The target is a CHY-type domain-containing protein.

Target sequence: MAEPKVYGLLVDEQTRCAHYATALDIVALRFGCCERYYPCYQCHDATADHPRQPWPNTRAQEPAVLCGVCKSELLIAQYMHKDRCPLCHAAFNPGCSAHYDLYFEQPR

Starting binder sequence: SSSRRRIRELEAEIARVRRIIRVVREQIAEARRSGKSRRNIRLLERLLVDQQARLRELQRQLRRARRAA

The predicted pose of the binder on its target:
């Protein structure tokens, strides 16, 4: 089964990047502007040729988060405010909640 | 011991920062070859400078930790 491509400044195979490389930094986020996965918003901004746009709220039923450990694509609802990947149980970084509005469109 | 654990933690972090620096240097070279915007290159160069400063600080901390052990 083909793994989703991840763009940006990757430093390992579990989607850690030059901006966020702690043991718990194991997710990539899909951006609404290009539908590509990046490990973080800074990776998108440093390497993309277009402005960042979060994943649209109207598409919340499509995969928008990638677990870098098991390579499962997740819905936003399966990721937000959860401690671990629902499939492989790898722990998520709890500090990522501070950036949700950069990744996921808020209701108008 | 806690002193030895701290040394291993610093060594691991230094190795991590060195990998980051290598990745960022490669991306700057690729960005220049592929004609990426000046904005993209400046962001990458700023990241490189910041990581190099982080590396120097970690190396200082490691030397202190080794002297204290």
């Amino acid at each position: 089964m083909a793994e989703p491509k991840v763009y940006g400044l990757l430093v390992d195979e579990q989607t850690r990047c030059a901006h966020y490389a702690t043991a718990l930094d194991i997710v990539a986020l899909r951006f609404g502007c290009c539908e590509r996965y990046y490990p973080c918003y800074q990776c998108h901004d440093a390497t993309a040729d277009h402005p960042r746009q979060p994943w649209p709220n109207t598409r919340a039923q499509e995969p928008a988060v990638l677990c870098g450990v098991c390579k499962s694509e997740l819905l936003i609802a399966q990721y937000m405010h959860k401690d671990r990947c629902p499939l492989c149980h790898a722990a998520f970084n709890p500090g990522c909640s501070a950036h949700y509005d950069l990744y996921f469109e808020q209701p108008r | 011991s806690s002193s030895r654990r701290r040394i291993r933690e610093l060594e691991a972090e230094i190795a991590r920062v060195r990998r980051i620096i290598r990745v960022v240097r490669e991306q700057i070279a690729e960005a220049r070859r592929s004609g990426k915007s000046r904005r993209n290159i400046r962001l990458l160069e700023r990241l490189l400078v910041d990581q190099q400063a982080r590396l120097r600080e970690l190396q200082r901390q490691l030397r202190r930790a080794r002297r204290a052990a």

Every structure and binding effect described here is inferred by computation, and none has been measured.

Problem: In round 1, is the R39K+Q51E variant predicted to bind the target more tightly than the starting design?

Solution: No; predicted binding is far weaker. On the binder's second helix, Arg39 hydrogen-bonds to the backbone of target Asp45, and Gln51 grazes target Ala18. The variant cannot be placed reliably on the target. Lysine's shorter reach or glutamate's negative charge could be responsible, but the pair does not separate them. The starting design remains the current lead.

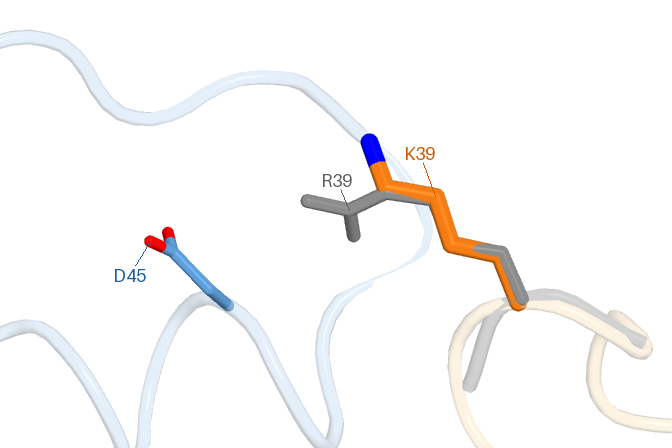
R39K near target Asp45, overlaid on the earlier design's pose, with the old side chain gray, the new one orange and target residues blue. Only one of the repeated predictions is pictured each time, with dashes for its possible hydrogen bonds; the discussion ignores those that don't recur across predictions.

Problem: Describe the change in predicted affinity resulting from K36L+L47M in round 2.

Solution: Predicted affinity falls sharply. Binder Lys36, in the loop between the helices, hydrogen-bonds to the backbone of target Thr47, while binder Leu47, on the second helix, rests against target His19. Leucine's side chain cannot donate that bond, and methionine is more flexible than the leucine it replaces. Either could matter, as no dependable pose emerges. Both swaps are dropped.

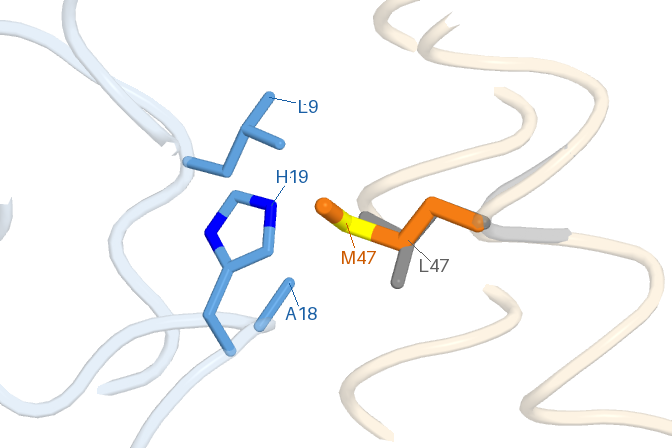
L47M, overlaid on the earlier design's pose, with target Leu9, Ala18 and His19.

Problem: Is round 3's N40K variant predicted to bind the target more strongly?

Solution: No, it appears to bind far more weakly. Asn40, on the binder's second helix, hydrogen-bonds to the backbone of target Asp45, Ala46 and Ala48, and also nestles against Ala46. With lysine there, the binding position becomes uncertain. Asparagine's short amide both donates and accepts hydrogen bonds, a fit that a long, charged donor probably cannot reproduce. Asn40 stays.

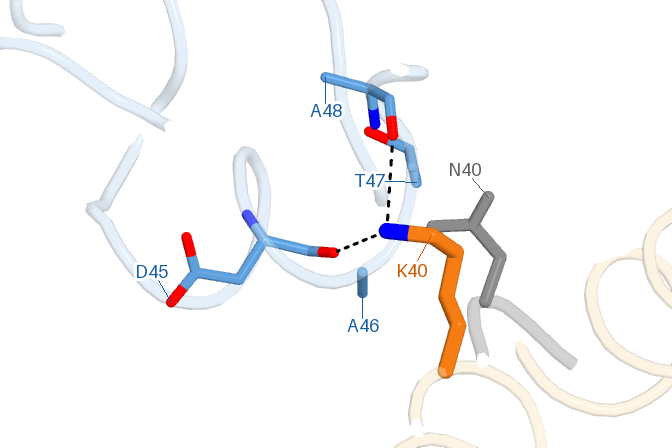
N40K beside target Asp45, Ala46, Thr47 and Ala48.

Problem: Say whether L43Q+L47F, in round 4, raises predicted binding.

Solution: It doesn't; it lowers predicted binding greatly. In the current lead, binder Leu43 lies against target Ala46, and binder Leu47, a helical turn along, meets target His19. The variant has no trustworthy pose. A polar amide may suit the alanine poorly, or the aromatic ring may be an awkward fit by the histidine. Neither swap is kept.

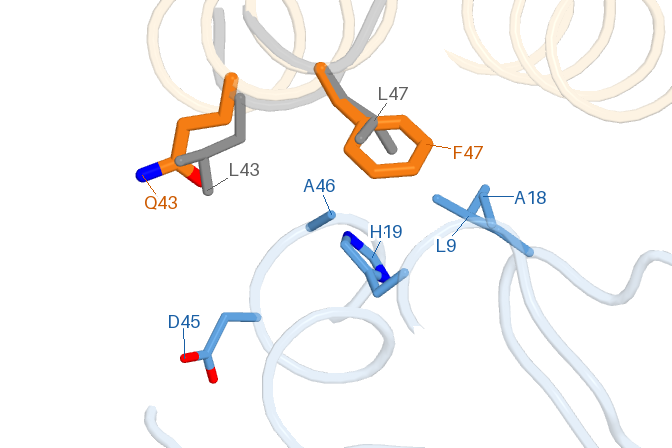
L43Q+L47F, overlaid on the earlier design's pose, with target Leu9, Ala18, His19, Asp45 and Ala46.

Problem: Indicate whether round 5's R19K+N40V raises, lowers or preserves predicted binding.

Solution: It lowers predicted binding by a wide margin. Arg19, on the binder's first helix, only brushes target Val11, whereas binder Asn40 bonds to the target backbone around Ala46. No convincing complex is modelled. Valine's side chain cannot hydrogen-bond, so position 40 is the likelier cause given round 3, although R19K may contribute. The current lead stands.

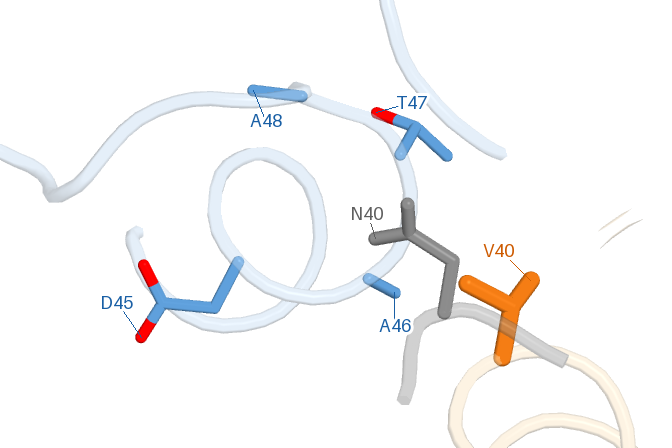
N40V with target residues Asp45 through Ala48.

Problem: Should I expect R16L to boost binding in round 6?

Solution: Yes, a boost is predicted. Arg16, on the binder's first helix, lies against target Ala21, and leucine keeps that contact. Elsewhere, binder Leu43 gains a contact with target Asp45. Alanine offers only a methyl group, so a compact hydrocarbon plausibly suits it better than a long, charged side chain. The R16L variant becomes the current lead.

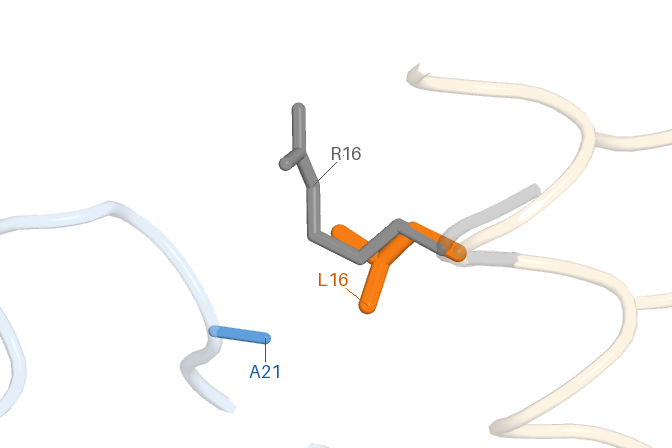
R16L next to target Ala21.

Problem: In round 7, is the S34A variant predicted to bind more tightly than the current lead?

Solution: No, predicted binding is essentially unchanged. Position 34 is on the binder's first helix, near the loop, and neither serine nor alanine makes lasting contact with the target. Binder Leu43 loses its contact with target Asp45 at no evident cost, which suggests that this contact is minor. Ser34 is retained.

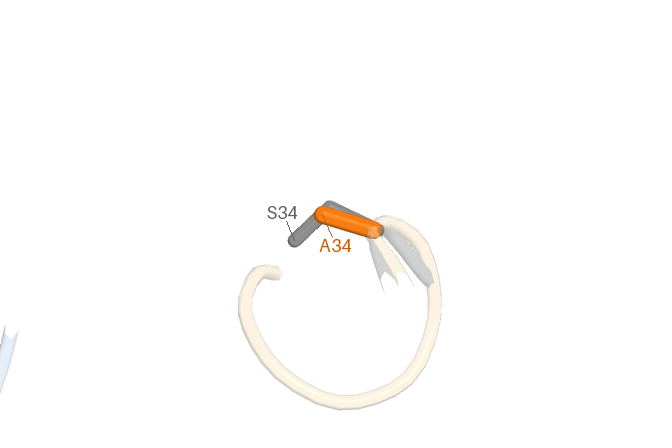
S34A, with no target residue close enough to be drawn.

Problem: Describe the change in predicted affinity resulting from D50E in round 8.

Solution: Predicted affinity holds steady. Asp50, on the binder's second helix, has no persistent partner on the target, and glutamate finds none either. Lengthening the side chain while keeping its charge probably leaves the interface undisturbed. The swap is not adopted.

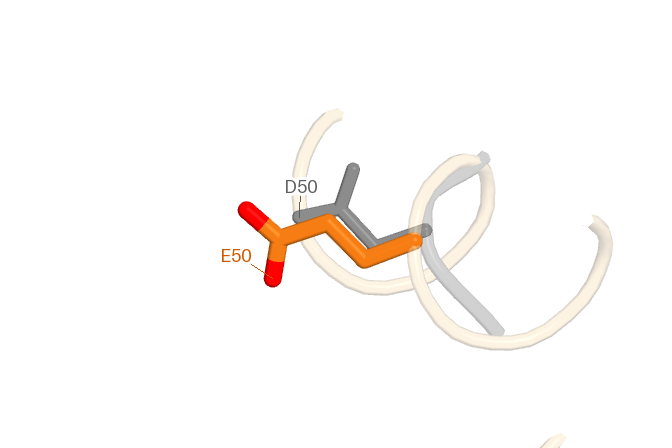
D50E, with no target residue near enough to show.

Problem: Is round 9's V23I+Q27H variant predicted to bind the target more strongly?

Solution: Yes, it appears to bind more strongly. Both positions are on the binder's first helix. Val23 touches target Leu9 and Val11, whereas isoleucine touches only Val11. Histidine at binder position 27 keeps glutamine's contact with target Leu9. Its flat ring may cover that leucine better, but the contacts alone do not explain the gain or assign it to either swap. Both join R16L in the current lead.

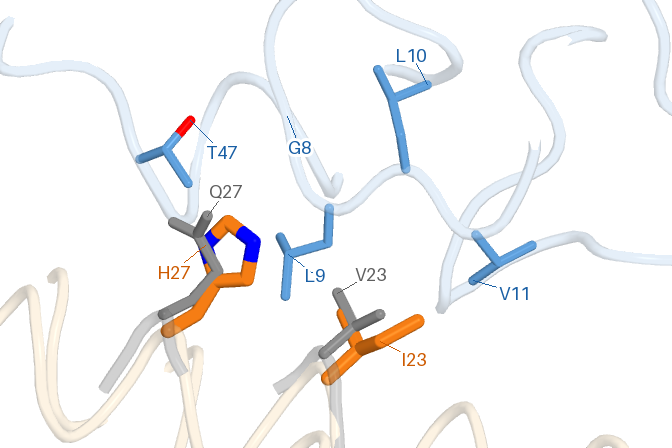
V23I+Q27H with target Gly8, Leu9, Leu10, Val11 and Thr47.

Problem: Say whether I20M+L44I, in round 10, raises predicted binding.

Solution: It doesn't; it lowers predicted binding. On the binder's first helix, Ile20 meets target Ala18, and methionine reaches target Val11 as well. On the second helix, Leu44 bridges target Leu9 and Ala46, but isoleucine keeps only Leu9. Binder His27 gains a hydrogen bond to the backbone of target Leu10, binder Asn40 gains contact with target Thr47, and binder Leu43 loses target Asp45. The added contacts may not make up for a poorer fit, though the cause is unclear. Both swaps are discarded.

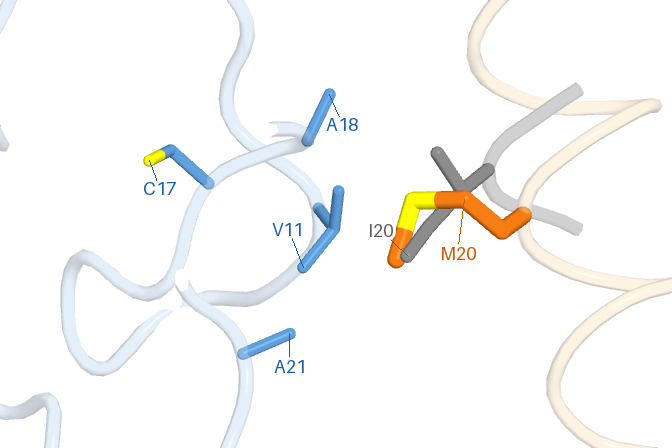
I20M among target Val11, Cys17, Ala18 and Ala21.

Problem: Indicate whether round 11's I23A+N40D raises, lowers or preserves predicted binding.

Solution: It lowers predicted binding steeply. Alanine removes most of the binder side chain that covers target Val11. Aspartate keeps the shape of binder Asn40, but it cannot donate hydrogen bonds to backbone carbonyls and brings a negative charge near target Asp45. Either change might explain why the variant has no reliable pose. The current lead is kept.

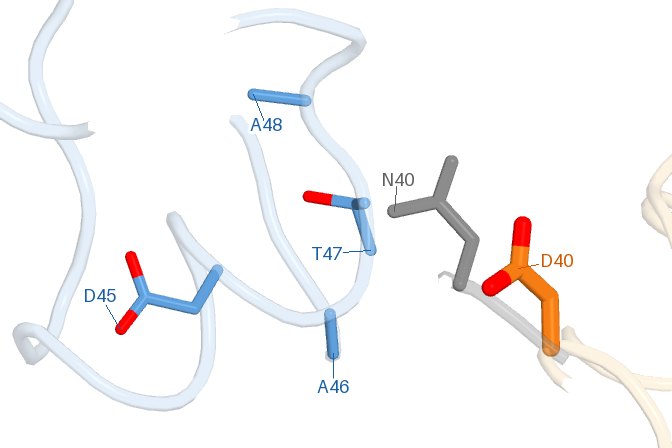
N40D facing target Asp45, Ala46, Thr47 and Ala48.

Problem: Should I expect H27V+L43F to boost binding in round 12?

Solution: No, expect a large decline. Binder Val27 still meets target Leu9, as histidine does, and binder Phe43 touches target Asp45 and Ala46, as leucine does. The partners are the same, so they do not account for the drop. Valine may cover too little of target Leu9, or phenylalanine may crowd the target helix. Neither swap goes forward.

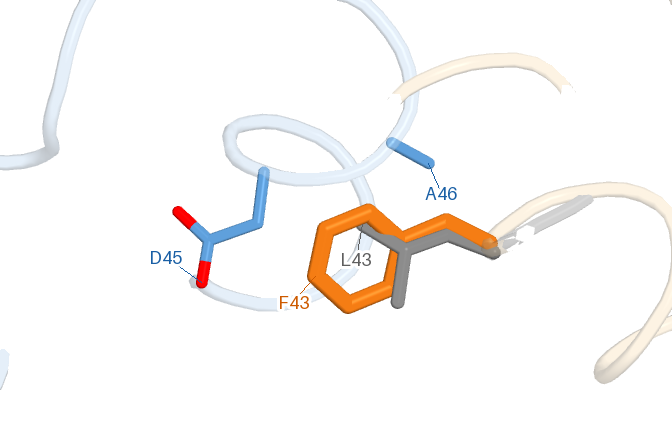
L43F against target Asp45 and Ala46.

Problem: In round 13, is the I20D+L47V variant predicted to bind more tightly than the current lead?

Solution: No; predicted binding is much weaker. Binder Ile20 and Leu47 sit against the neighboring target residues Ala18 and His19, and the variant cannot be positioned with confidence. Aspartate puts a charge into a nonpolar contact, while valine shortens the reach toward the histidine. Both are plausible causes, and both are left behind.

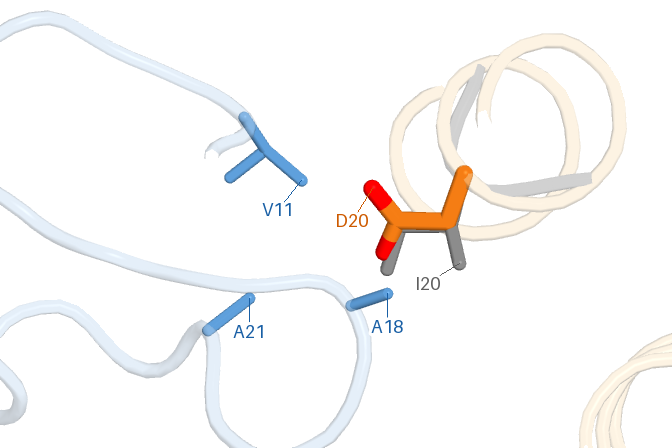
I20D, overlaid on the earlier design's pose, with target Val11, Ala18 and Ala21.

Problem: Describe the change in predicted affinity resulting from I23V+R39N in round 14.

Solution: Predicted affinity stays about level. Valine at binder position 23 keeps target Val11 and regains target Leu9. Binder Arg39 only skims target Asp45 in the current lead, and asparagine has no stable contact at all. Unless the swaps offset each other, Arg39 is dispensable here and either branched residue serves at 23. That hints, without proving it, that His27 supplied round 9's gain. The current lead is unchanged.

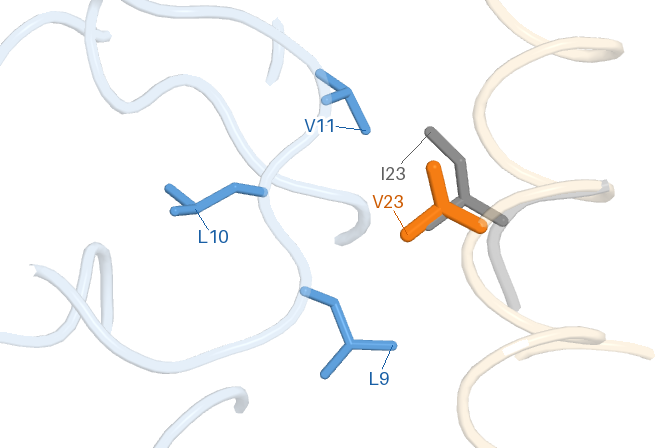
I23V beside target Leu9, Leu10 and Val11.

Problem: Is round 15's Q51L variant predicted to bind the target more strongly?

Solution: No, it appears comparable. In the current lead, binder Gln51 hydrogen-bonds to the backbone of target Ala18. Leucine gives up that bond and makes only glancing contact with the alanine. The bond therefore seems to add little, perhaps because water can satisfy the same groups. Gln51 is retained.

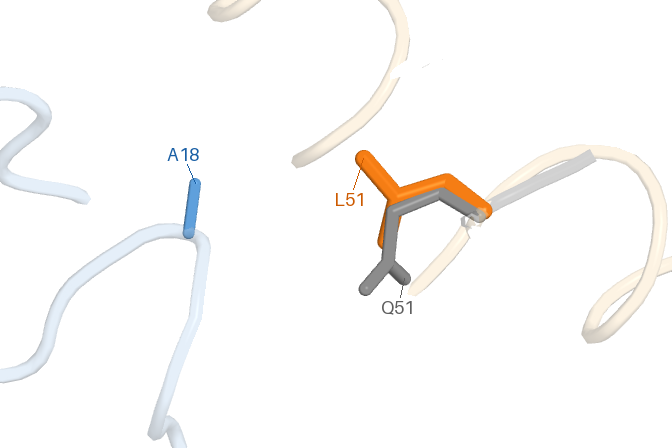
Q51L near target Ala18.

Problem: Say whether I20L+N40I, in round 16, raises predicted binding.

Solution: It doesn't; predicted binding drops substantially. At binder position 20, leucine trades target Ala18 for Val11. Binder Ile40 still touches target Ala46 but loses asparagine's backbone hydrogen bonds, while binder Arg39 picks up one to the backbone of target Ala48. As with the other replacements of Asn40, the lost bonding is a likely cause, though I20L may share the blame. Neither swap is kept.

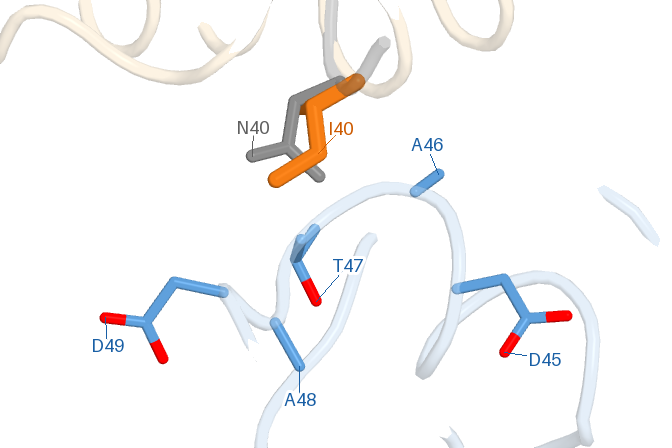
N40I with target residues Asp45 through Asp49.

Problem: Indicate whether round 17's R19V+L47F raises, lowers or preserves predicted binding.

Solution: It lowers predicted binding. In the current lead, binder Arg19 hydrogen-bonds to the backbone of target Val11, and valine loses steady contact altogether. Binder Phe47 keeps target His19 and adds Ala18. The missing bond may outweigh the extra contact, or the ring may fit poorly, since it also features in round 4's decline. The current lead stays.

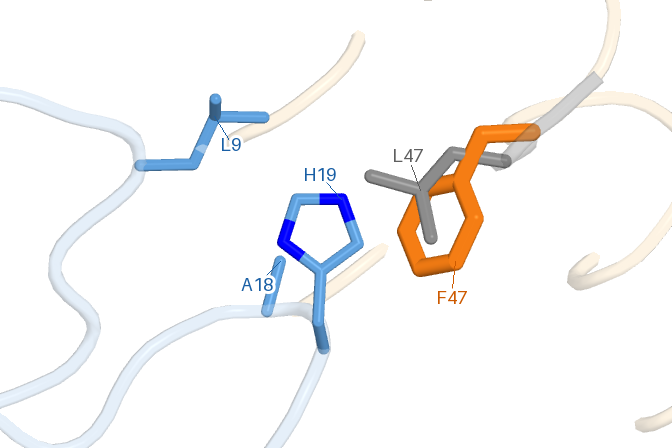
L47F with target Leu9, Ala18 and His19.

Problem: Should I expect L44M to boost binding in round 18?

Solution: No, expect little change. Methionine at binder position 44 keeps target Leu9 but gives up Ala46, and binder Asn40 gains contact with target Thr47. Isoleucine also loses target Ala46 in round 10, so that loss alone probably does not explain the earlier decline. Leu44 is retained.

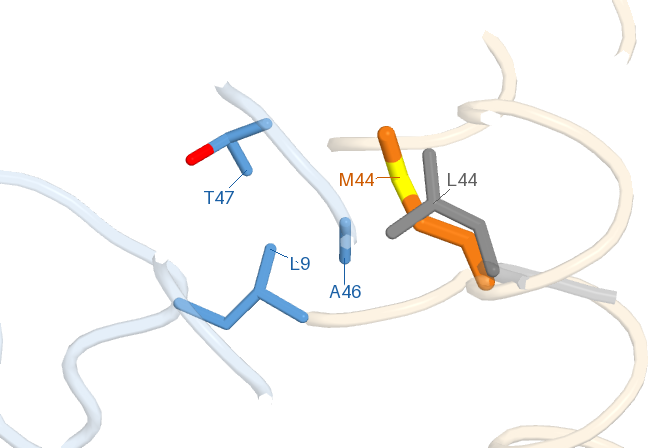
L44M with target Leu9, Ala46 and Thr47.

The best design overall comes from round 9 and carries R16L+V23I+Q27H. It is predicted to bind far better than the starting design, with a confidently modelled interface.

Final binder sequence: SSSRRRIRELEAEIALVRRIIRIVREHIAEARRSGKSRRNIRLLERLLVDQQARLRELQRQLRRARRAA

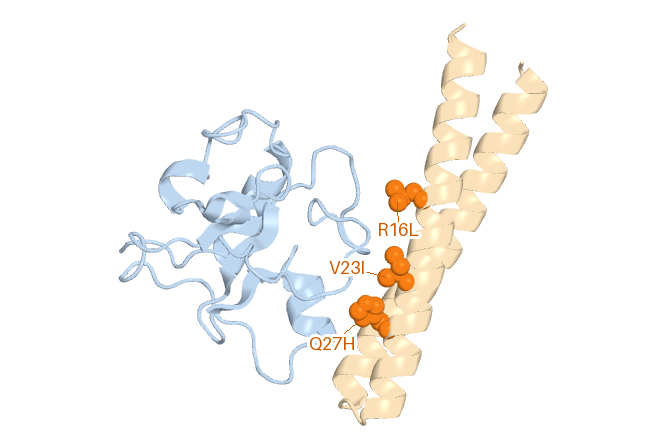
The whole final complex, with the target pale blue, the binder pale orange and the side chains that differ from the start as orange spheres.

The predictions favor a binder that combines backbone hydrogen bonds with well-fitted nonpolar contacts. The clearest preference is for asparagine at binder position 40, bonding to the backbone of target Asp45, Ala46 and Ala48. Every variant that replaces it fares far worse, although only lysine is tried alone. Binder Lys36 and Arg19 add backbone bonds to target Thr47 and Val11 and seem worth keeping.

Along the binder's first helix, the predictions favor leucine at 16 against target Ala21, isoleucine at 20 against Ala18, isoleucine or valine at 23 against Val11, and histidine at 27 against Leu9. Along the second, they favor leucine at 43 against target Asp45 and Ala46, leucine or methionine at 44 against Leu9, and leucine at 47 against His19. Binder positions 34, 39, 50 and 51 each tolerate a swap without a predicted gain.

Besides replacing Asn40, the changes to avoid in the binder are a charge at 20, trimming 23 to alanine or 27 to valine, replacing the leucines at 43 and 47, and combining Lys39 with Glu51. These cautions rest on paired swaps, so the predictions count against the combinations more firmly than against any one residue.